Engineer: The target is a WXG100 family type VII secretion target from a Chloroflexota bacterium.

Target sequence: MPEEFSVDPESLLRASARFSLESVELDAALARLRESLSALGDVCGDDEQGHTFGAAYKPNVAKLDKAMANLVEGLGGIGDAFDVMATNYLGGDSASQVRSR

Starting binder: MSVEEELREAREILEKILDALKEMPTPEARRAYRYFKRVGEEIFSEETIEEIVELVRRAREAA

This is the structural model for those sequences.
């Protein structure tokens, strides 16, 4: 991954805004996906085919669901960090007085 | 409505997120890029998508 540290405040703000926008879109897409997967699990029948499907389906969905939840939490935390960083870069300083001053 | 389409849509959105992270020259963005890339490969690998698509097909055939 190339490293470029020529900082342009507007470019940083645009990238942060893109990240936030796409994170909201991903949250919505994951929510729909989790609902679709849950609904399929709920309609498993009691016959042999439905029982076999449920036994394979549920562990795979649970693993995916956990990974998706971790992703959403990470997106939120990184977005908050980027908002603070952009504010500090533009000379704004809130409660986190860190090193910028 | 299709689960496959929802999976591929989410993967495309994650790739846009990764692109945005690549444009941010900060240690936080680099660390986030590595993390989300690895998590995305776990969630949205072609193997994972194929497994879910197959499970959905079985569910539709059983119904």
């Amino acid at each position: 991954m190339p490293e470029e540290f020529s900082v342009d405040p507007e470019s940083l703000l645009r990238a942060s805004a893109r990240f936030s926008l796409e994170s909201v879109e991903l949250d919505a897409a994951l929510a729909r996906l989790r609902e679709s997967l849950s609904a399929l699990g709920d309609v498993c029948g009691d016959d042999e085919q439905g029982h076999t499907f449920g036994a394979a389906y549920k562990p795979n969905v649970a693993k995916l669901d956990k990974a998706m939840a971790n992703l959403v939490e990470g997106l939120g935390g990184i977005g908050d960090a980027f908002d603070v960083m952009a504010t500090n870069y533009l000379g704004g300083d809130s409660a986190s007085q860190v090193r910028s001053r | 409505m299709s689960v496959e389409e929802e999976l591929r849509e989410a993967r495309e959105i994650l790739e846009k997120i990764l692109d945005a992270l690549k444009e941010m020259p900060t240690p936080e963005a680099r660390r986030a890029y590595r993390y989300f890339k690895r998590v995305g490969e776990e969630i949205f690998s072609e193997e994972t998508i194929e497994e879910i698509v197959e499970l959905v097909r079985r569910a539709r055939e059983a119904a």

Analyst: All structures and outcomes here are model predictions, untested by experiment.

Engineer: Does A to R at binder position 62 leave binding unchanged?

Analyst: No, predicted binding goes up. In helix 3, alanine only grazes target Q49, while arginine reaches target D47 and forms a salt bridge. That charge pairing probably explains the gain. This variant becomes the reference.

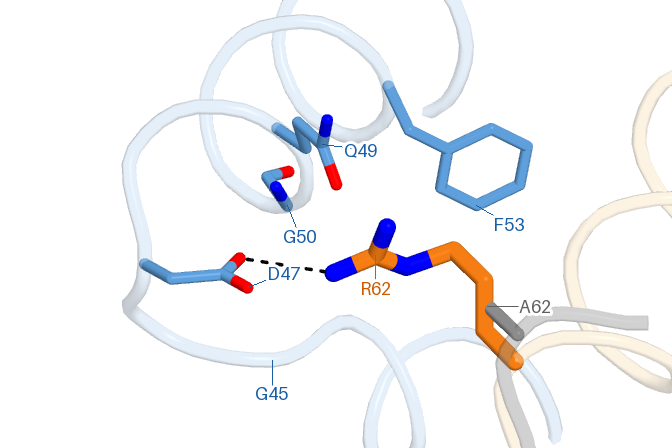
A to R at position 62, with the old side chain gray, the new one orange, and target D47, Q49 and F53 blue. Throughout, dashed lines are the polar contacts of just the one model drawn; the text goes by what most predictions agree on, which may be fewer bonds.

Engineer: Does A to Q at position 20 weaken binding?

Analyst: Yes, sharply, in the prediction. This helix 1 alanine rests against target F19, and with glutamine the binder has no reliable placement. The spot may be too tight for a longer, polar side chain.

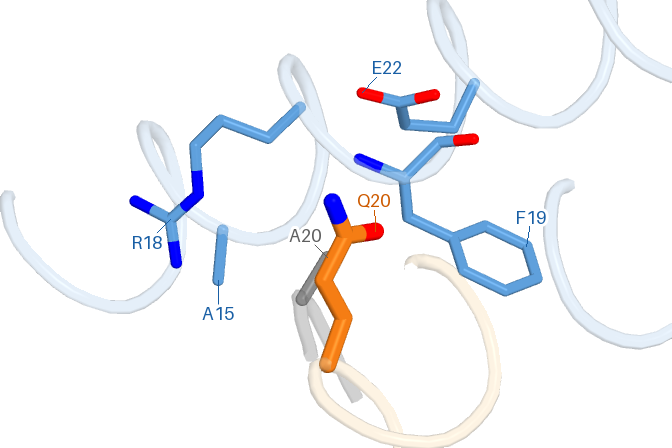
A to Q at position 20, near target R18 and F19.

Engineer: Does T to N at position 26, with L to I at 55, retain, exceed or fall short of the reference's binding?

Analyst: It is predicted to fall short. The binder's loop residue T26 has no stable contact, while its L55 lies against target F53 and Y57. Isoleucine's different branching might disturb that fit, but the variant's pose is uncertain and neither substitution is isolated.

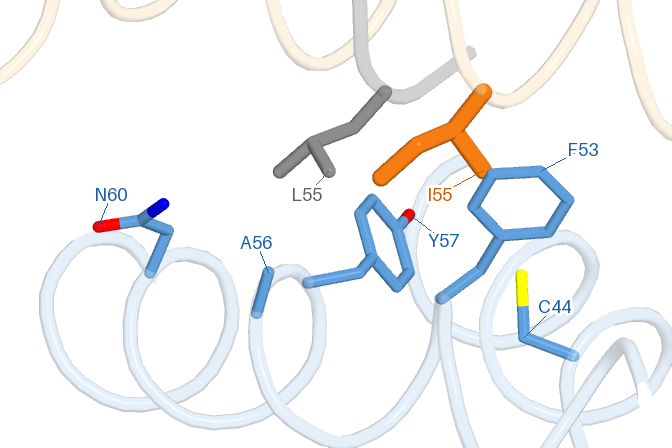
L to I at position 55, near target F53 and Y57.

Engineer: Is binding unchanged by A to S at position 10, L to V at 21, E to D at 28 and R to Y at 58?

Analyst: No, computed binding drops steeply, leaving no trustworthy pose. In the reference, binder L21 meets target F19 and binder R58 meets target F53, while positions 10 and 28 make little contact. Disturbed packing on those rings is plausible, but the cause is unresolved.

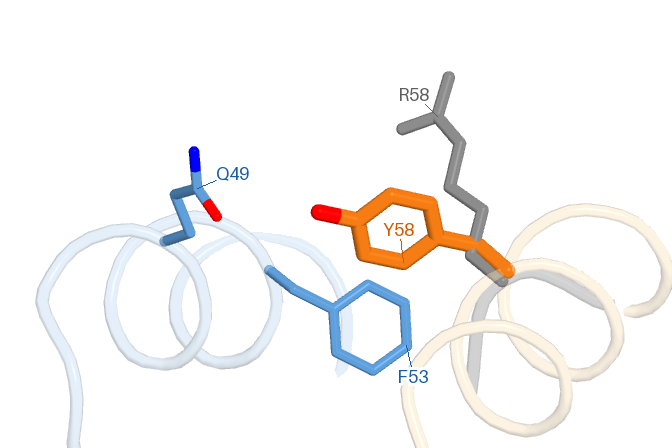
R to Y at position 58, overlaid on the reference pose near target Q49 and F53.

Engineer: Does I to V at position 13 weaken binding?

Analyst: Yes, it is expected to. This helix 1 isoleucine covers target E22, E25 and L26. Valine is a carbon smaller and may fill that space less well, though its placement is too uncertain to tell.

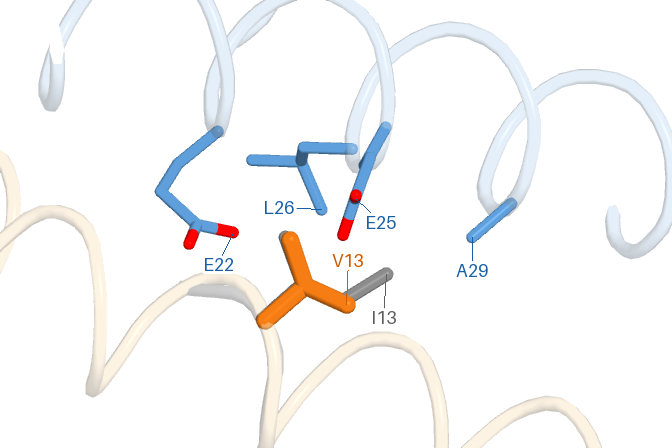
I to V at position 13, near target E22, E25 and L26.

Engineer: How does a variant with E to F at position 6, I to M at 13, R to L at 62 and A to E at 63 compare?

Analyst: It falls far short in the prediction, with no dependable pose. It removes the side chains that hydrogen-bond to target S36 and pair with target D47, and alters those touching target L26 and V43. Any of these could contribute.

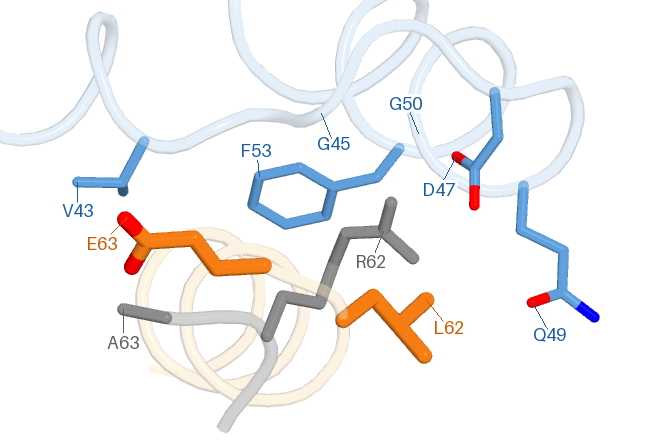
R to L at position 62 and A to E at 63, overlaid on the reference pose near target V43 and D47.

Engineer: Do K to R at position 16, I to V at 43, I to F at 52 and A to Q at 63 leave binding unchanged?

Analyst: No, modelled binding rises. Binder R16 adds a salt bridge to target E22, and binder V43 keeps isoleucine's contacts with target L64 and A67. In helix 3, isoleucine 52 meets only target L37, whereas phenylalanine also spans target Y57, N60, V61 and L64. Binder Q63 adds a hydrogen bond to the backbone of target V43, although binder R62 loses its bridge. Credit cannot be divided, and all these substitutions enter the reference.

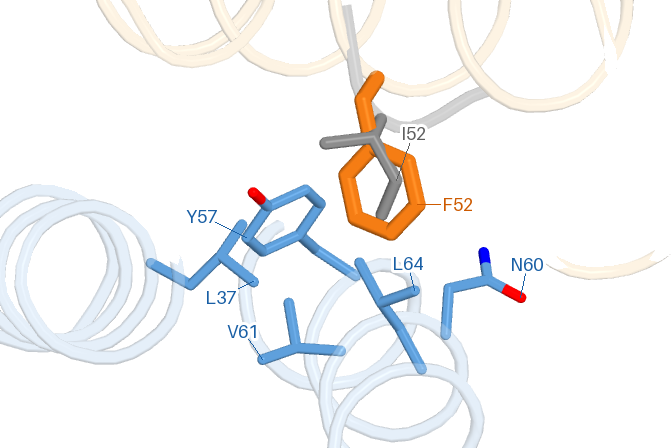
I to F at position 52, near target L37, Y57, V61 and L64.

Engineer: Does R to H at position 16 weaken binding?

Analyst: Yes, according to the prediction. Histidine still touches target E22, but the salt bridge goes, probably because it is shorter and mostly uncharged. Binder R62 regains its bridge to target D47, which apparently does not compensate.

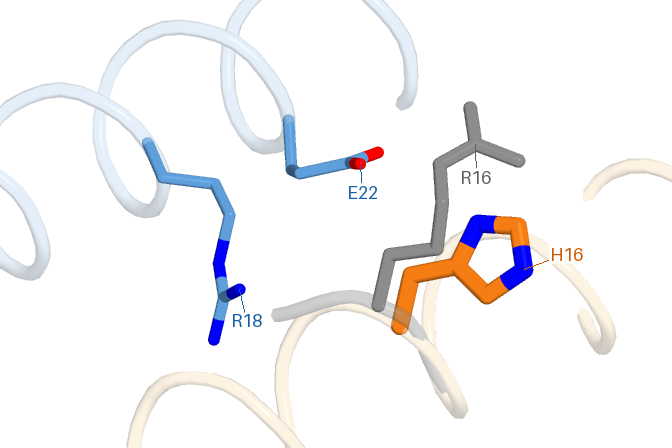
R to H at position 16, near target R18 and E22.

Engineer: Where does a variant with L to I at position 14, I to Y at 17, L to V at 21 and M to Y at 24 stand?

Analyst: Far below the reference in predicted binding. Binder I14 settles against target L26, but binder Y17 loses that residue and binder V21 loses target F82. In the loop, tyrosine 24 trades methionine's contacts with target L12 and S16 for target F19. Bulky rings may crowd this patch, though no substitution is isolated.

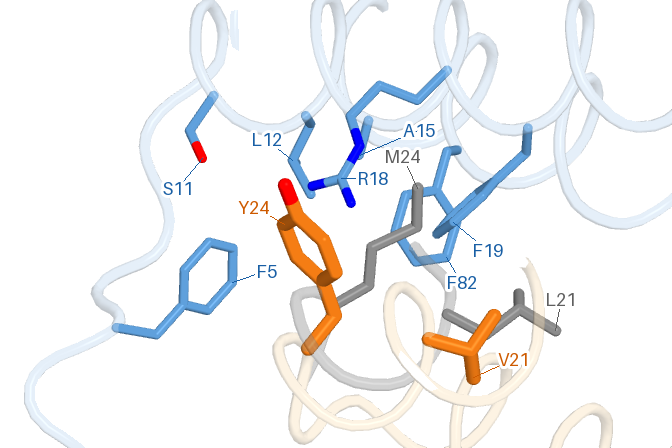
M to Y at position 24 and L to V at 21, near target L12, F19 and F82.

Engineer: Is binding the same with I to Q at position 13, E to Q at 23, F to L at 36 and R to L at 62?

Analyst: No, computed binding goes down. Binder Q13 gains hydrogen bonds to target E22, and binder L62 leans on target Q49 and F53. However, position 23 loses its salt bridge to target R18, and leucine 36 in helix 2 misses target L71 and G74, which phenylalanine reaches. Those losses may outweigh the gains.

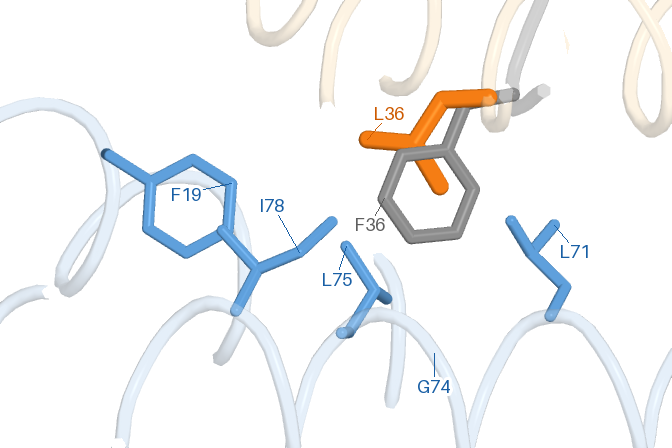
F to L at position 36, near target L71, G74, L75 and I78.

Engineer: Do I to L at position 17 and R to H at 62 weaken binding?

Analyst: Yes, the predicted loss is large. Leucine keeps isoleucine's contacts with target F19, E22, L26 and L75 and adds target S23. Histidine rests on target Q49, which arginine only brushes. These contacts do not explain the drop.

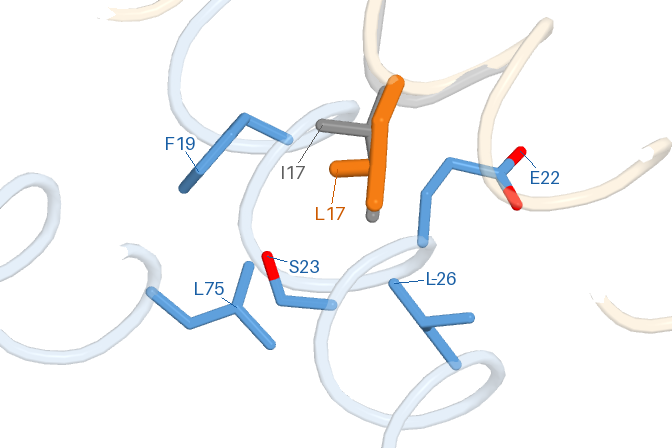
I to L at position 17, near target F19, S23, L26 and L75.

Engineer: Does I to V at position 17 retain, exceed or fall short of the reference's binding?

Analyst: It far exceeds it in the prediction. Valine gives up target L26 but keeps target F19, E22 and L75. Elsewhere, binder L7 shifts from target L33 to L64, and binder L14 reaches target L71. The smaller side chain may let helix 1 seat better, which also fits the leucine and tyrosine results, although those came with other substitutions. V17 joins the reference.

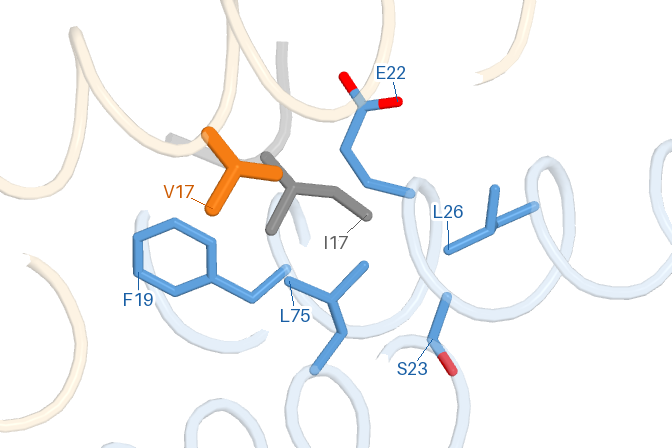
I to V at position 17, near target F19, E22, L26 and L75.

Engineer: Does R to K at position 16 leave binding unchanged?

Analyst: No, modelled binding falls sharply. Arginine now bridges to target E22 and E25, whereas lysine merely lies against target E22. As lysine is also positive, arginine's reach and broad charged tip seem to matter beyond charge alone.

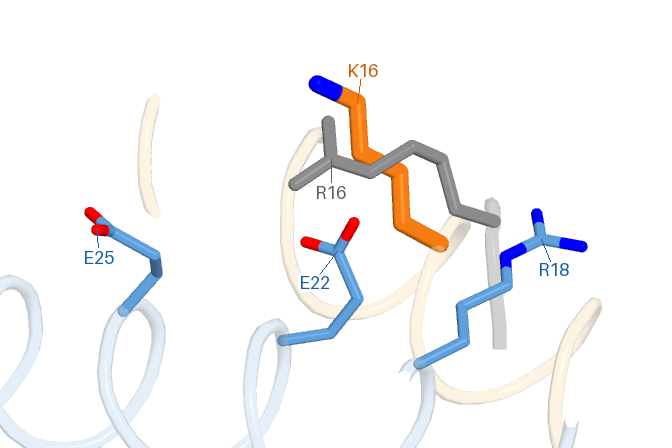
R to K at position 16, near target E22 and E25.

Engineer: Do E to L at position 6 and T to A at 48 weaken binding?

Analyst: No, they are predicted to strengthen it. Leucine gives up glutamate's salt bridge to target R32, but still lies along that side chain and adds hydrophobic contact with target L33. Position 48 has no lasting contact either way, though alanine could stabilize helix 3, so the credit is uncertain. Both carry forward.

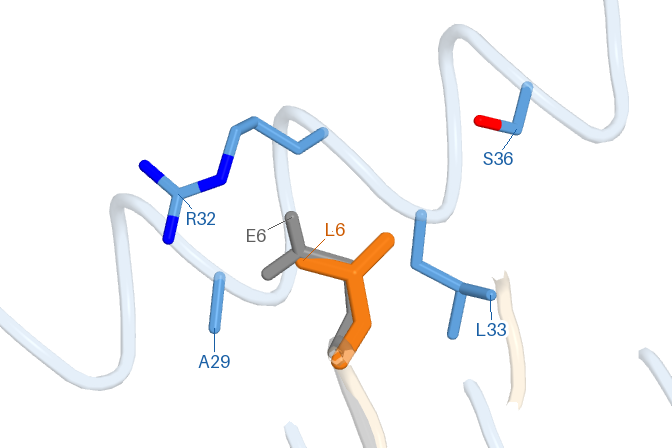
E to L at position 6, near target R32 and L33.

Engineer: How does L to I at position 7 compare with the reference?

Analyst: It roughly retains the predicted binding. Both side chains touch target L64, so branching seems unimportant at this helix 1 position. The reference keeps leucine.

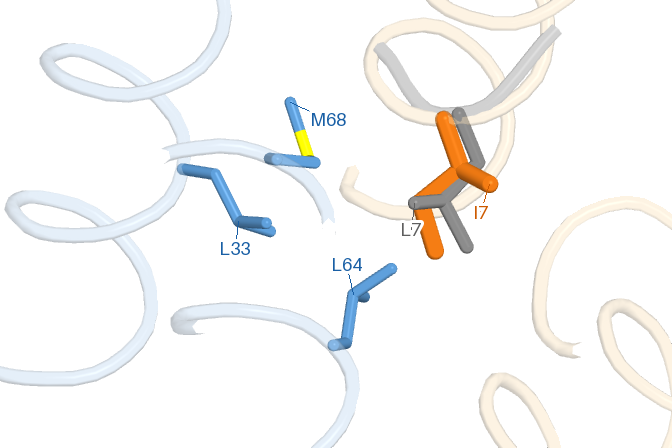
L to I at position 7, near target L33 and L64.

Engineer: Is binding unaffected by L to W at position 21?

Analyst: No, computed binding goes down a long way. Tryptophan keeps leucine's contact with target F19 and adds target L75 and I78, but binder A20, P25 and V39 lose contacts with target F19, F5 and A67 respectively. The large ring may wedge the surfaces apart.

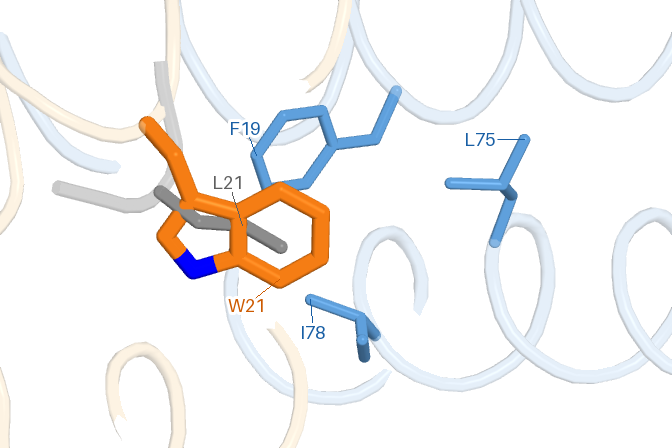
L to W at position 21, near target F19, L75 and I78.

Engineer: Do E to D at position 28, V to Y at 43, F to R at 44 and F to K at 52 weaken binding?

Analyst: Yes, severely in the prediction, and no convincing pose emerges. In the reference, binder E28 touches target M85, while binder V43, F44 and F52 cover a largely hydrophobic strip including target V61, L64, A67, M68 and L71. Burying charges there is probably costly, though the bulky tyrosine or shorter aspartate could also contribute.

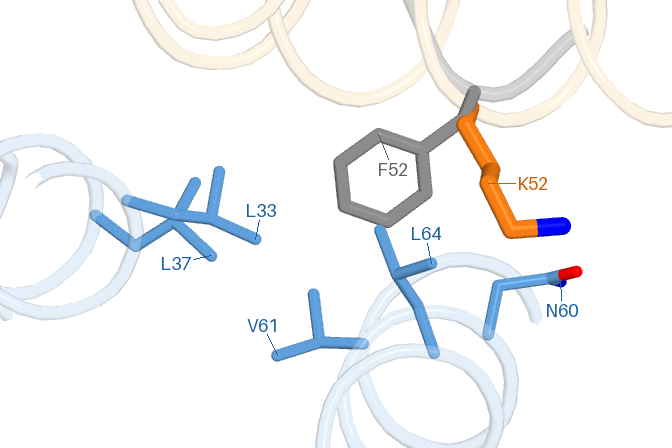
F to K at position 52, overlaid on the reference pose near target N60, V61 and L64.

Engineer: Does L to Q at position 7 retain, exceed or fall short of the reference's binding?

Analyst: Predicted binding is about the same. Glutamine touches target L64 as leucine does, suggesting that this position tolerates polarity too. Binder E42 loses its bridge to target K63 and binder L55 gains target Y57, with little net effect. The reference stands.

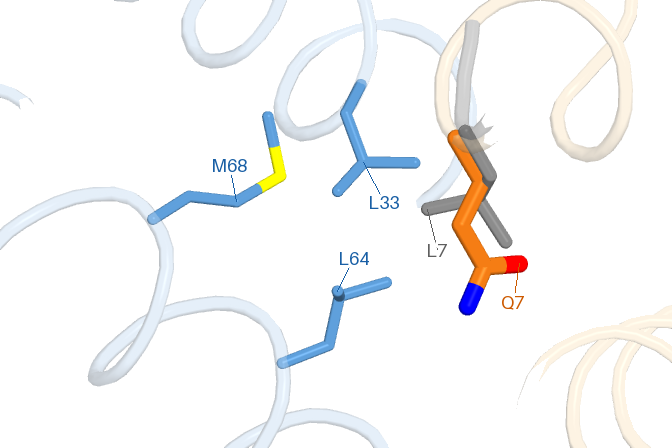
L to Q at position 7, near target L33 and L64.

Engineer: Which design is best overall?

Analyst: The current reference, carrying L6, R16, V17, V43, A48, F52, R62 and Q63. It has a confidently modelled interface and is predicted to bind far better than the start.

Final binder: MSVEELLREAREILERVLDALKEMPTPEARRAYRYFKRVGEEVFSEEAIEEFVELVRRARERQ

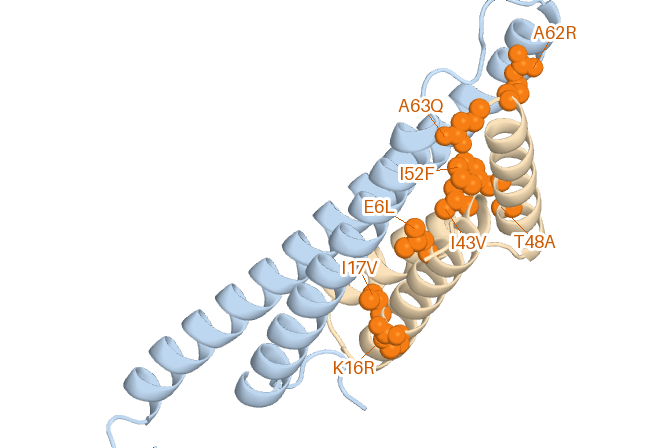
The final complex, with the target pale blue, the binder pale orange and the substituted side chains as orange spheres.

Engineer: What does this target want from a binder?

Analyst: The predictions favor closely sized hydrophobic side chains, flanked by charge pairs. Around target F19 and L26, they favor binder I13, V17, A20 and L21. Shrinking position 13 or enlarging 20 or 21 is disfavored, even when that adds contacts, as tryptophan 21 does.

The target strip from V61 to L75 appears to suit binder F36, V43, F44 and F52, and target L33 suits binder L6, although those positions only change in combinations. Charges at 44 and 52 look best avoided.

Target E22 and E25 favor arginine at binder position 16 over lysine or histidine. Arginine at 62 also helps, probably through target D47, though that bridge comes and goes. Binder position 7 is permissive, accepting leucine, isoleucine or glutamine with similar predicted binding.